Side-chain replacements in an antibody Fv modelled against a RidA family protein

Target, a RidA family protein from Pseudomonadota: MTIERIRVKTRSSPVLRHNDTVYLTGQIGEGATVTEQTKSCLARIDALLAEVGTDKRHLLQATIWLADMGDYDAVNEVWDAWVPEGCAPVRSCGEVSVLDPNSRVEIIIIAAMPAA

Starting Fv: VH: DVQLQESGPSLVKPSQTLSLTCSVTGDSISRREWSWIRKFPGNRLEYMGYVDSRGTTYYNPSLKSRISITRDTSKNQYYLDLNSVTTEDTATYYCANTYLGYWGQGTLVTVSA VL: DIVLTQSPATLSVTPGNSVSLSCRASQSVENFLHWYQQKSHESPRLLIKFASRLFSGIPSRFSGSGSGTDFTLSINSVETEDFGMYFCQQRWSEPLTFGGGTKLEIK

A model of the two together, with the target as the first chain:
């Protein structure tokens, strides 16, 4: 049994692999709009998944935190465009009062490694 | 099912304010983003602007601050005001939620002396 | 603003034949391109989301393809109820913009 931690920081690991499961720390993105922030956030997720040898076809679970429920449709538009057909993870989306003041969305991903 | 219905005058004189109402049933307007879109003679469509769930607005820069979008959540209605109209503002006006594909039937507004 | 150029402006077709409509963007919109149908005296009807994803309730004879700047709407075996205007819309950046439309008419 091996836990691999990538770029460990004092308080957290951005990426952690345990066996065939990959855990990403919550990701936020840059942008003036929640649409731009979501695009940026998902691009960062793509990069982190690729770094460990997996991709968005192997999502297991997504948790989406919103600063305001009114952003649900805009975030879903970007999410729906990003998720490959037939590869949607289990998903929870909710409102969170403790997001960074400039962040309207945060996405937390658990993914699988591709089969060997 | 969500339904949208535009209402307001069909004729407006130049230099006046064009005012339209969108009545929404089947959903609360306070929970979503709602927009106005117009179709000119000759079939050109223009996205005019929106009001979001927080009451914050976006306006297409092409309307040069002539536009105002407001809402009344107690009546489940939102509104378009377009100031200082000219004959070039003659169009069919639609209220919509374009994320979900909901459109009103449209209302033709003619700007004529 | 992102300009969408649709071609041809008018397309005449005999029912039963297949057609393709073009939409070209002035800069990349990735797959953030939707297709609408609008018949006379009706509101726009969403057909295709994200370049290629069929919207709920839309017949499978409609399909979309493309990404970036070049997009195509295809109608396999056109039916009489398909005649009308077709518009593309980009949703990549504000202001959201529409193409000038293609009129599909009976030959």
């Amino acid at each position: 049994m091996t836990i691999e931690r990538i770029r460990v920081k004092t308080r957290s690991s951005p990426v952690l692999r345990h066996n065939d499961t990959v855990y990403l720390t919550g990701q936020i993105g840059e942008g003036a709009t929640v649409t731009e922030q979501t695009k940026s956030c998902l691009a960062r997720i793509d990069a982190l998944l690729a770094e460990v040898g997996t991709d968005k076809r192997h999502l297991l679970q997504a948790t989406i935190w919103l600063a305001d429920m009114g952003d649900y449709d805009a975030v879903n538009e970007v999410w729906d465009a990003w998720v490959p057909e037939g590869c949607a993870p289990v998903r929870s989306c909710g409102e969170v009062s403790v997001l960074d003041p400039n962040s309207r969305v945060e996405i937390i991903i658990i993914a699988a490694m591709p089969a060997a | 099912d969500v339904q949208l219905q535009e209402s307001g005058p069909s004729l407006v004189k130049p230099s006046q304010t064009l005012s339209l109402t969108c009545s929404v049933t089947g959903d609360s307007i306070s929970r979503r983003e709602w927009s106005w879109i117009r179709k000119f003679p000759g079939n050109r469509l223009e996205y005019m602007g929106y009001v979001d769930s927080r009451g914050t607005t976006y306006y297409n820069p092409s309307l040069k601050s002539r536009i105002s979008i407001t809402r009344d959540t107690s009546k489940n209605q939102y509104y378009l005001d377009l100031n200082s109209v000219t004959t070039e503002d003659t169009a069919t006006y639609y209220c919509a939620n374009t994320y979900l594909g909901y459109w009103g039937q449209g209302t033709l507004v003619t700007v004529s002396a | 603003d992102i300009v969408l150029t649709q071609s041809p402006a008018t397309l005449s077709v005999t029912p039963g034949n297949s057609v393709s409509l073009s939409c070209r963007a002035s800069q990349s919109v990735e797959n953030f391109l939707h297709w609408y149908q609008q018949k006379s005296h009706e509101s726009p009807r969403l057909l295709i989301k994200f370049a290629s994803r069929l919207f709920s309730g839309i017949p499978s004879r409609f399909s979309g393809s493309g990404s970036g700047t070049d997009f195509t709407l295809s109608i396999n075996s056109v039916e009489t109820e398909d005649f009308g205007m077709y518009f593309c819309q980009q949703r990549w950046s504000e202001p959201l913009t529409f193409g000038g439309g293609t009129k599909l008419e009976i030959k």

The site was a largely helical, acidic surface of the target, running from Asp68 to Val83 and flanked by Lys39 and Arg104. HC and LC mark residues of the antibody's heavy and light chains, numbered sequentially along each; all other residues belong to the target. Every structure and binding outcome here came from computation, not measurement. Each design was made from, and compared with, the best one so far, called the parent.

1. Carrying LC F50M, the binder was predicted to attach less firmly. In the parent, LC Phe50 of CDR-L2 lay against Glu77, Asp80 and Ala81. With methionine, the complex could not be modelled reliably. A flexible, unbranched chain may have covered this patch less steadily than the ring.

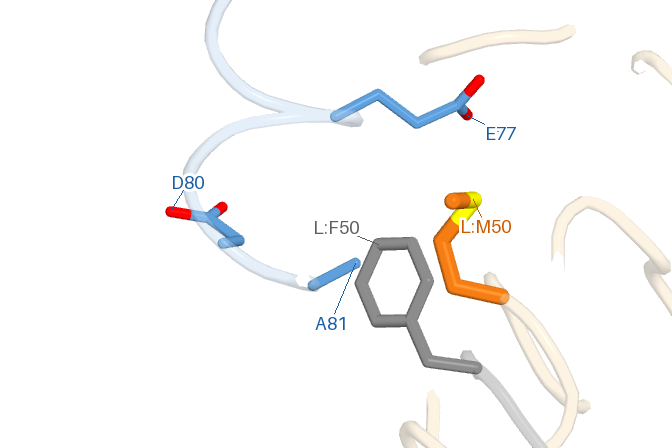
LC F50M beside target Glu77, Asp80 and Ala81, with the old side chain in gray, the new one in orange and target residues in blue. Throughout, dashed lines are the polar contacts of just the one model drawn; the text goes by what most predictions agree on, which may be fewer bonds.

2. In this binder, HC Y99Q reduced predicted binding. The ring of HC Tyr99, in CDR-H3, rested across Asp73, Ala74 and Glu77, and the glutamine design had no dependable placement on the target. Glutamine is polar and lacks the broad, flat face that probably suited this stretch of helix.

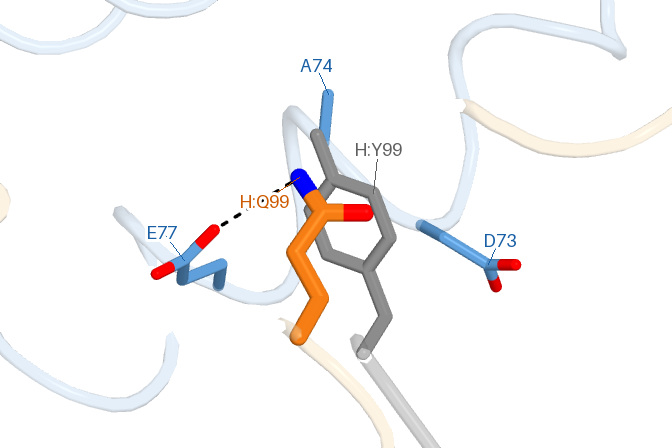
HC Y99Q with target Asp73, Ala74 and Glu77.

3. It appeared that LC R53D left predicted affinity lower. LC Arg53, in CDR-L2, hydrogen-bonded to the backbone of Asp80 and Val83. Aspartate is much shorter, cannot donate such bonds and would bring negative charge near Asp80, any of which might explain why the model became uncertain.

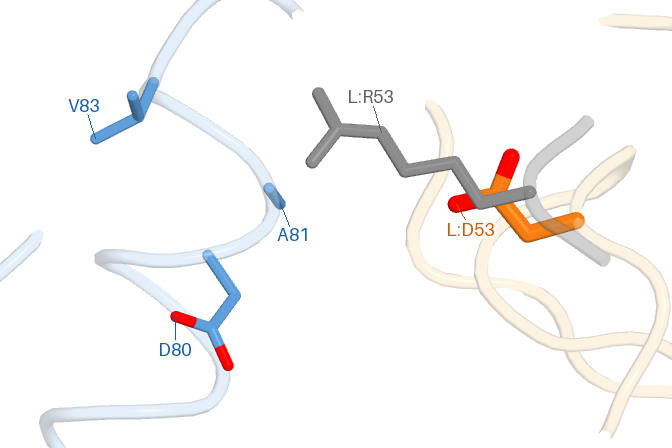
LC R53D with target Asp80, Ala81 and Val83.

4. With HC N97T, the binder was expected to hold the target less firmly. HC Asn97, in CDR-H3, only grazed Asp73, yet threonine gave no trustworthy complex. So marginal a contact did not explain the result; an effect on loop shape was possible.

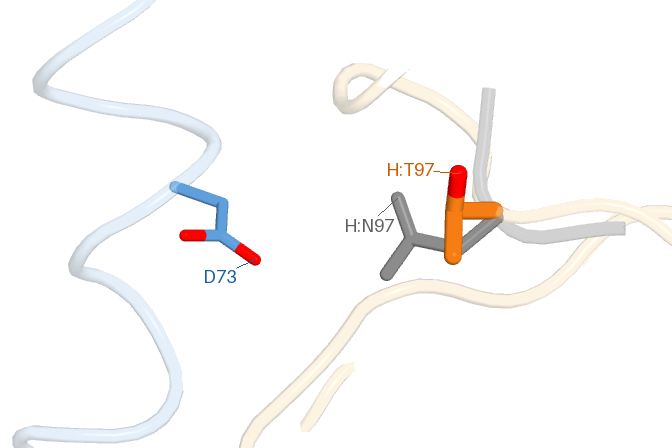
HC N97T with target Asp73.

5. The replacement LC F32S reduced modelled binding. LC Phe32, in CDR-L1, was seated against Lys39, Val78 and Ala81, whereas the serine design could not be positioned with confidence. Such a small polar side chain presumably left their nonpolar surfaces uncovered.

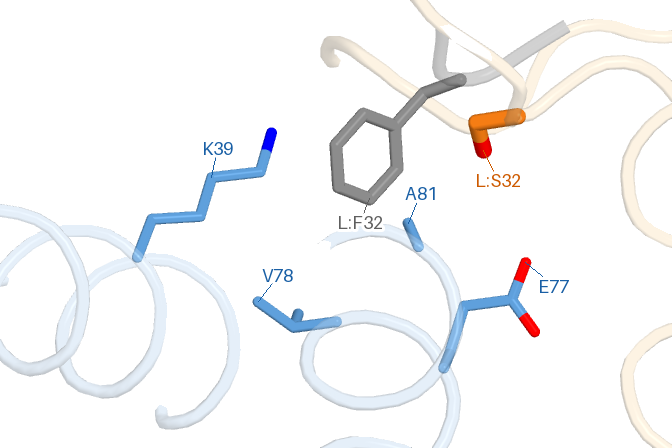
LC F32S with target Lys39, Glu77, Val78 and Ala81.

6. It seemed that HC R54N lowered the computed affinity. HC Arg54, in CDR-H2, leaned on Asp68 and formed a salt bridge with Asp71, although it also lay near the like-charged Arg104. Asparagine produced no reliable model, suggesting that the attraction to the acidic residues outweighed that repulsion.

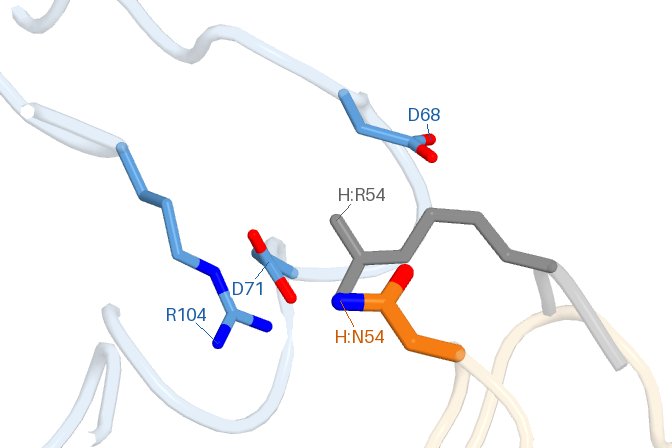
HC R54N with target Asp68, Asp71 and Arg104.

7. Carrying HC R54I, the binder was predicted to attach more weakly. Isoleucine offered nonpolar bulk for the contact with Asp68 but no charge for Asp71, and the binding geometry was again unresolved. With polar and nonpolar substitutes both faring worse, arginine's charge and reach seemed the likely requirement.

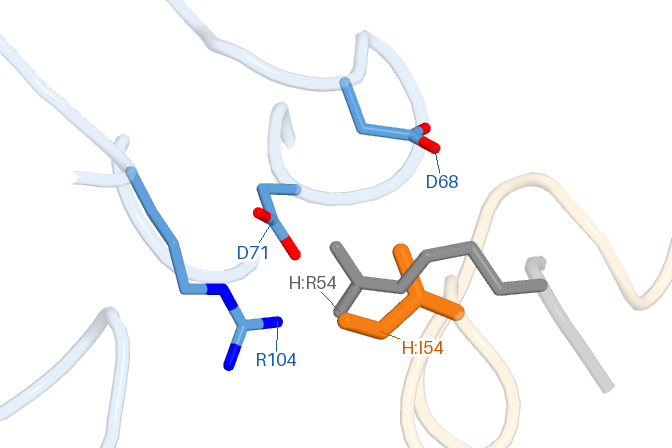
HC R54I with target Asp68, Asp71 and Arg104.

8. In this binder, HC L100W weakened predicted binding. HC Leu100, in CDR-H3, made only glancing contact with Asp73, and tryptophan gave no convincing complex. The large ring may have crowded the loop, though the contacts did not establish a cause.

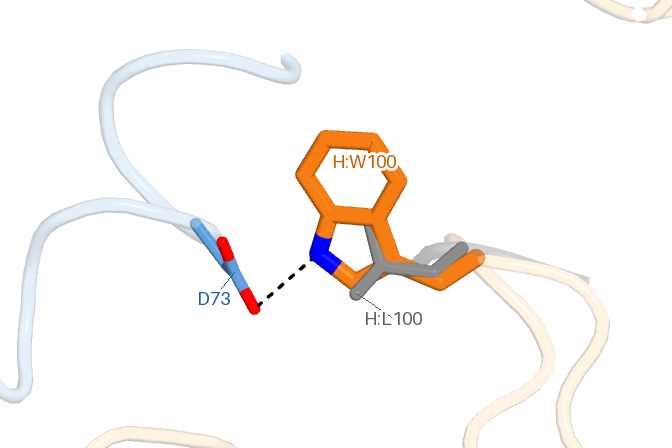
HC L100W with target Asp73.

9. It appeared that LC N31F left the expected affinity lower. LC Asn31, in CDR-L1, hydrogen-bonded to the backbone of Ala81. A phenyl ring cannot make that bond, which perhaps explained why this design found no well-defined position.

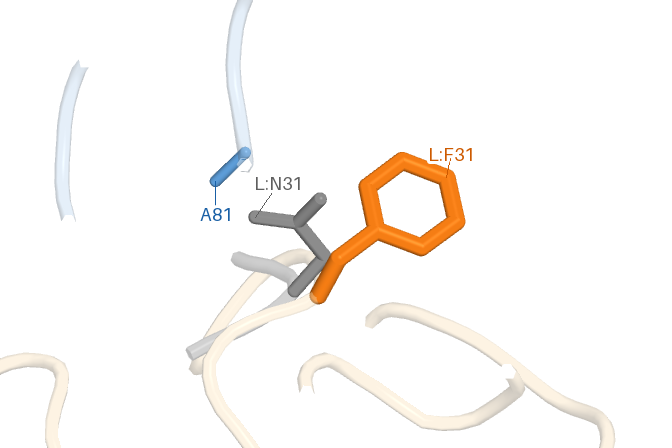
LC N31F with target Ala81.

10. Carrying LC F32Y, the binder was predicted to attach more firmly. Tyrosine kept phenylalanine's packing against Lys39 and Ala81 but not against Val78. Set beside the serine design, this suggested a preference for an aromatic ring, although no new contact accounted for the hydroxyl's benefit. This design became the parent.

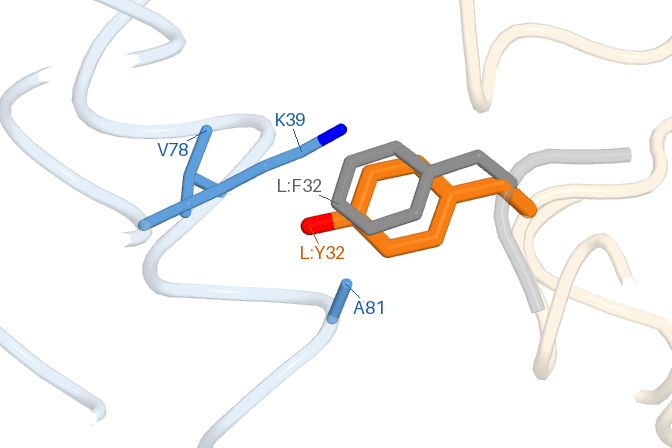
LC F32Y with target Lys39, Val78 and Ala81.

11. The replacement LC N31D sharply reduced predicted binding, and no credible complex emerged. Aspartate resembles asparagine in size but lacks the amide that probably donated the hydrogen bond to the Ala81 backbone. Phenylalanine shared that deficiency; here, negative charge near an acidic surface may have added a penalty.

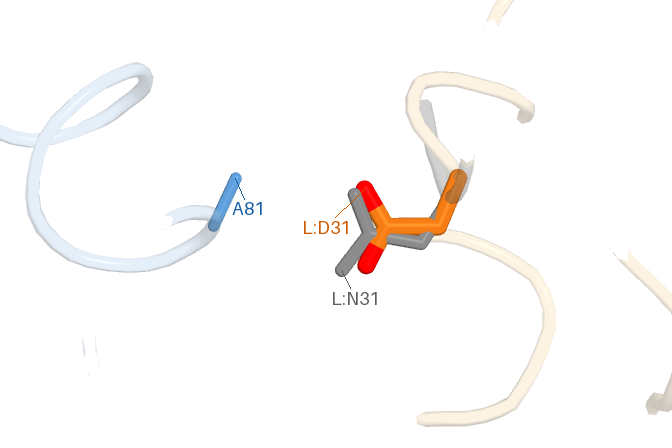
LC N31D with target Ala81.

12. It seemed that HC E33Y left predicted affinity much higher. HC Glu33, in CDR-H1, had made no persistent contact with the target, whereas tyrosine hydrogen-bonded to Asp71 and lay against Ala74. The gain plausibly came from these contacts, perhaps helped by removing a negative charge from an acidic neighborhood. The design, now holding both new tyrosines, became the parent.

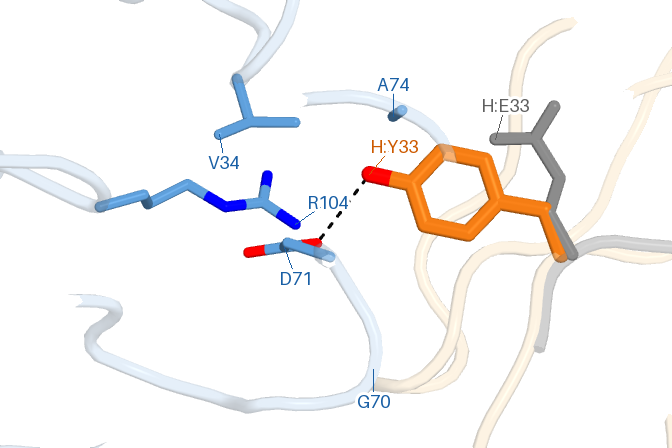
HC E33Y with target Val34, Gly70, Asp71, Ala74 and Arg104.

13. With HC Y33S, the binder was expected to attach far less firmly. Serine gave up the contacts with Asp71 and Ala74, instead touching Asp73 and hydrogen-bonding to it through side chain and backbone. The interface also shifted: HC Ser53 lost Asp68 and Gly70, and HC Tyr99 left Ala74. Meanwhile HC Arg54 met Gly70, and HC Tyr99 and LC Arg53 bonded to the backbones of Asp73 and Ala81, respectively. These additions evidently did not compensate. Since serine is also uncharged, tyrosine's advantage probably depended on its ring and reach, beyond simply displacing glutamate.

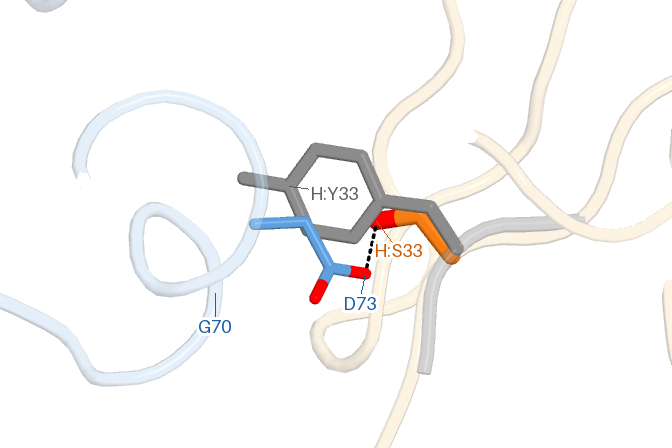
HC Y33S with target Gly70 and Asp73, the old binder superimposed on the new pose.

14. In the current parent, HC Y99Q reduced computed binding. Unlike in design 2, the complex could be modelled: glutamine still touched Asp73 but no longer covered Ala74 or Glu77. This supported the inference that the tyrosine ring served to span the helix surface.

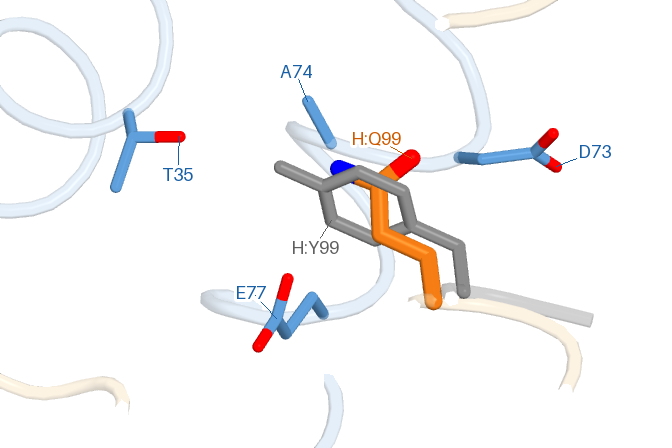
HC Y99Q with target Thr35, Asp73, Ala74 and Glu77.

15. It appeared that HC R32K left modelled affinity lower. Both arginine and lysine at this CDR-H1 position formed a salt bridge with Asp73, so the contacts did not explain the difference. Arginine's planar guanidinium group may have paired better with the carboxylate.

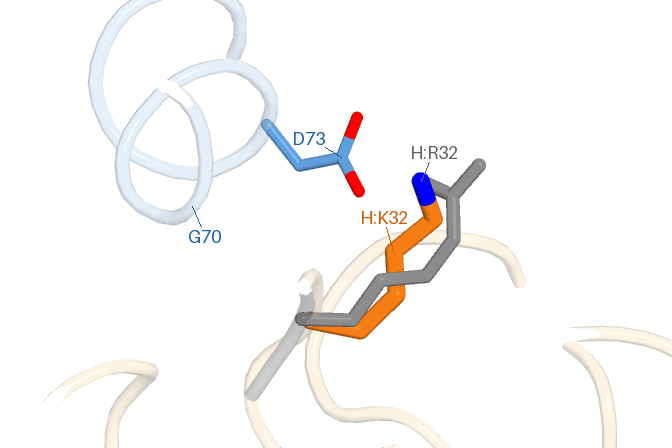
HC R32K with target Gly70 and Asp73.

16. Carrying LC F50L, the binder was predicted to attach more firmly. Leucine retained phenylalanine's contacts with Asp80 and Ala81 and relinquished Glu77, while LC Arg53 gained packing against Asp80. A compact, branched side chain may have fitted better than either the ring or flexible methionine, although methionine was tried in an earlier parent. The replacement was kept.

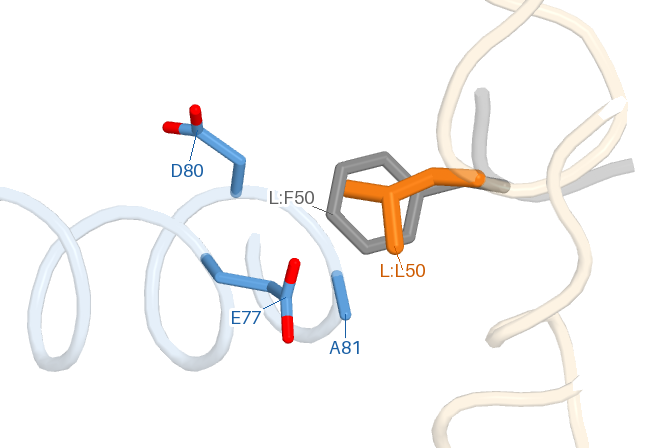
LC F50L with target Glu77, Asp80 and Ala81.

Design 16 was the best overall, combining HC E33Y with LC F32Y/F50L. It had a confidently modelled interface and was predicted to bind far better than the starting Fv.

Final Fv: VH: DVQLQESGPSLVKPSQTLSLTCSVTGDSISRRYWSWIRKFPGNRLEYMGYVDSRGTTYYNPSLKSRISITRDTSKNQYYLDLNSVTTEDTATYYCANTYLGYWGQGTLVTVSA VL: DIVLTQSPATLSVTPGNSVSLSCRASQSVENYLHWYQQKSHESPRLLIKLASRLFSGIPSRFSGSGSGTDFTLSINSVETEDFGMYFCQQRWSEPLTFGGGTKLEIK

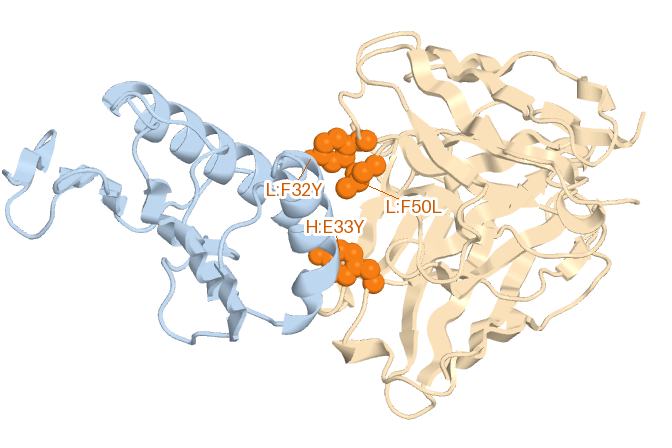
The whole final complex, with the target in pale blue, the binder in pale orange and side chains differing from the start as orange spheres.

On the heavy-chain side, the predictions favored arginines facing the target's aspartates: HC Arg32 at Asp73, and HC Arg54, whose salt bridge in the final model was with Asp68 rather than Asp71. They also favored tyrosine at HC 33, reaching Asp71 and Ala74, and at HC 99, spanning Asp73, Ala74 and Glu77.

On the light-chain side, they favored an aromatic ring, preferably tyrosine, at LC 32 against Lys39 and Ala81, and leucine at LC 50 against Asp80 and Ala81. Hydrogen-bond donors suited the target's backbone, with LC Asn31 at Ala81 and LC Arg53 at Asp80 and Val83. The final interface also paired HC Asp52 with Arg104, HC Ser53 with Asp68 and Gly70, HC Tyr58 with Thr33, LC Arg91 with Glu77 and LC Trp92 with Lys39, but none of these positions was varied.

The predictions disfavored acidic residues at HC 33, LC 31 and LC 53, and serine or glutamine in place of the contacting rings. They likewise went against lysine at HC 32, neutral residues at HC 54, phenylalanine at LC 31, methionine at LC 50, and the replacements tried at the lightly contacting HC Asn97 and HC Leu100.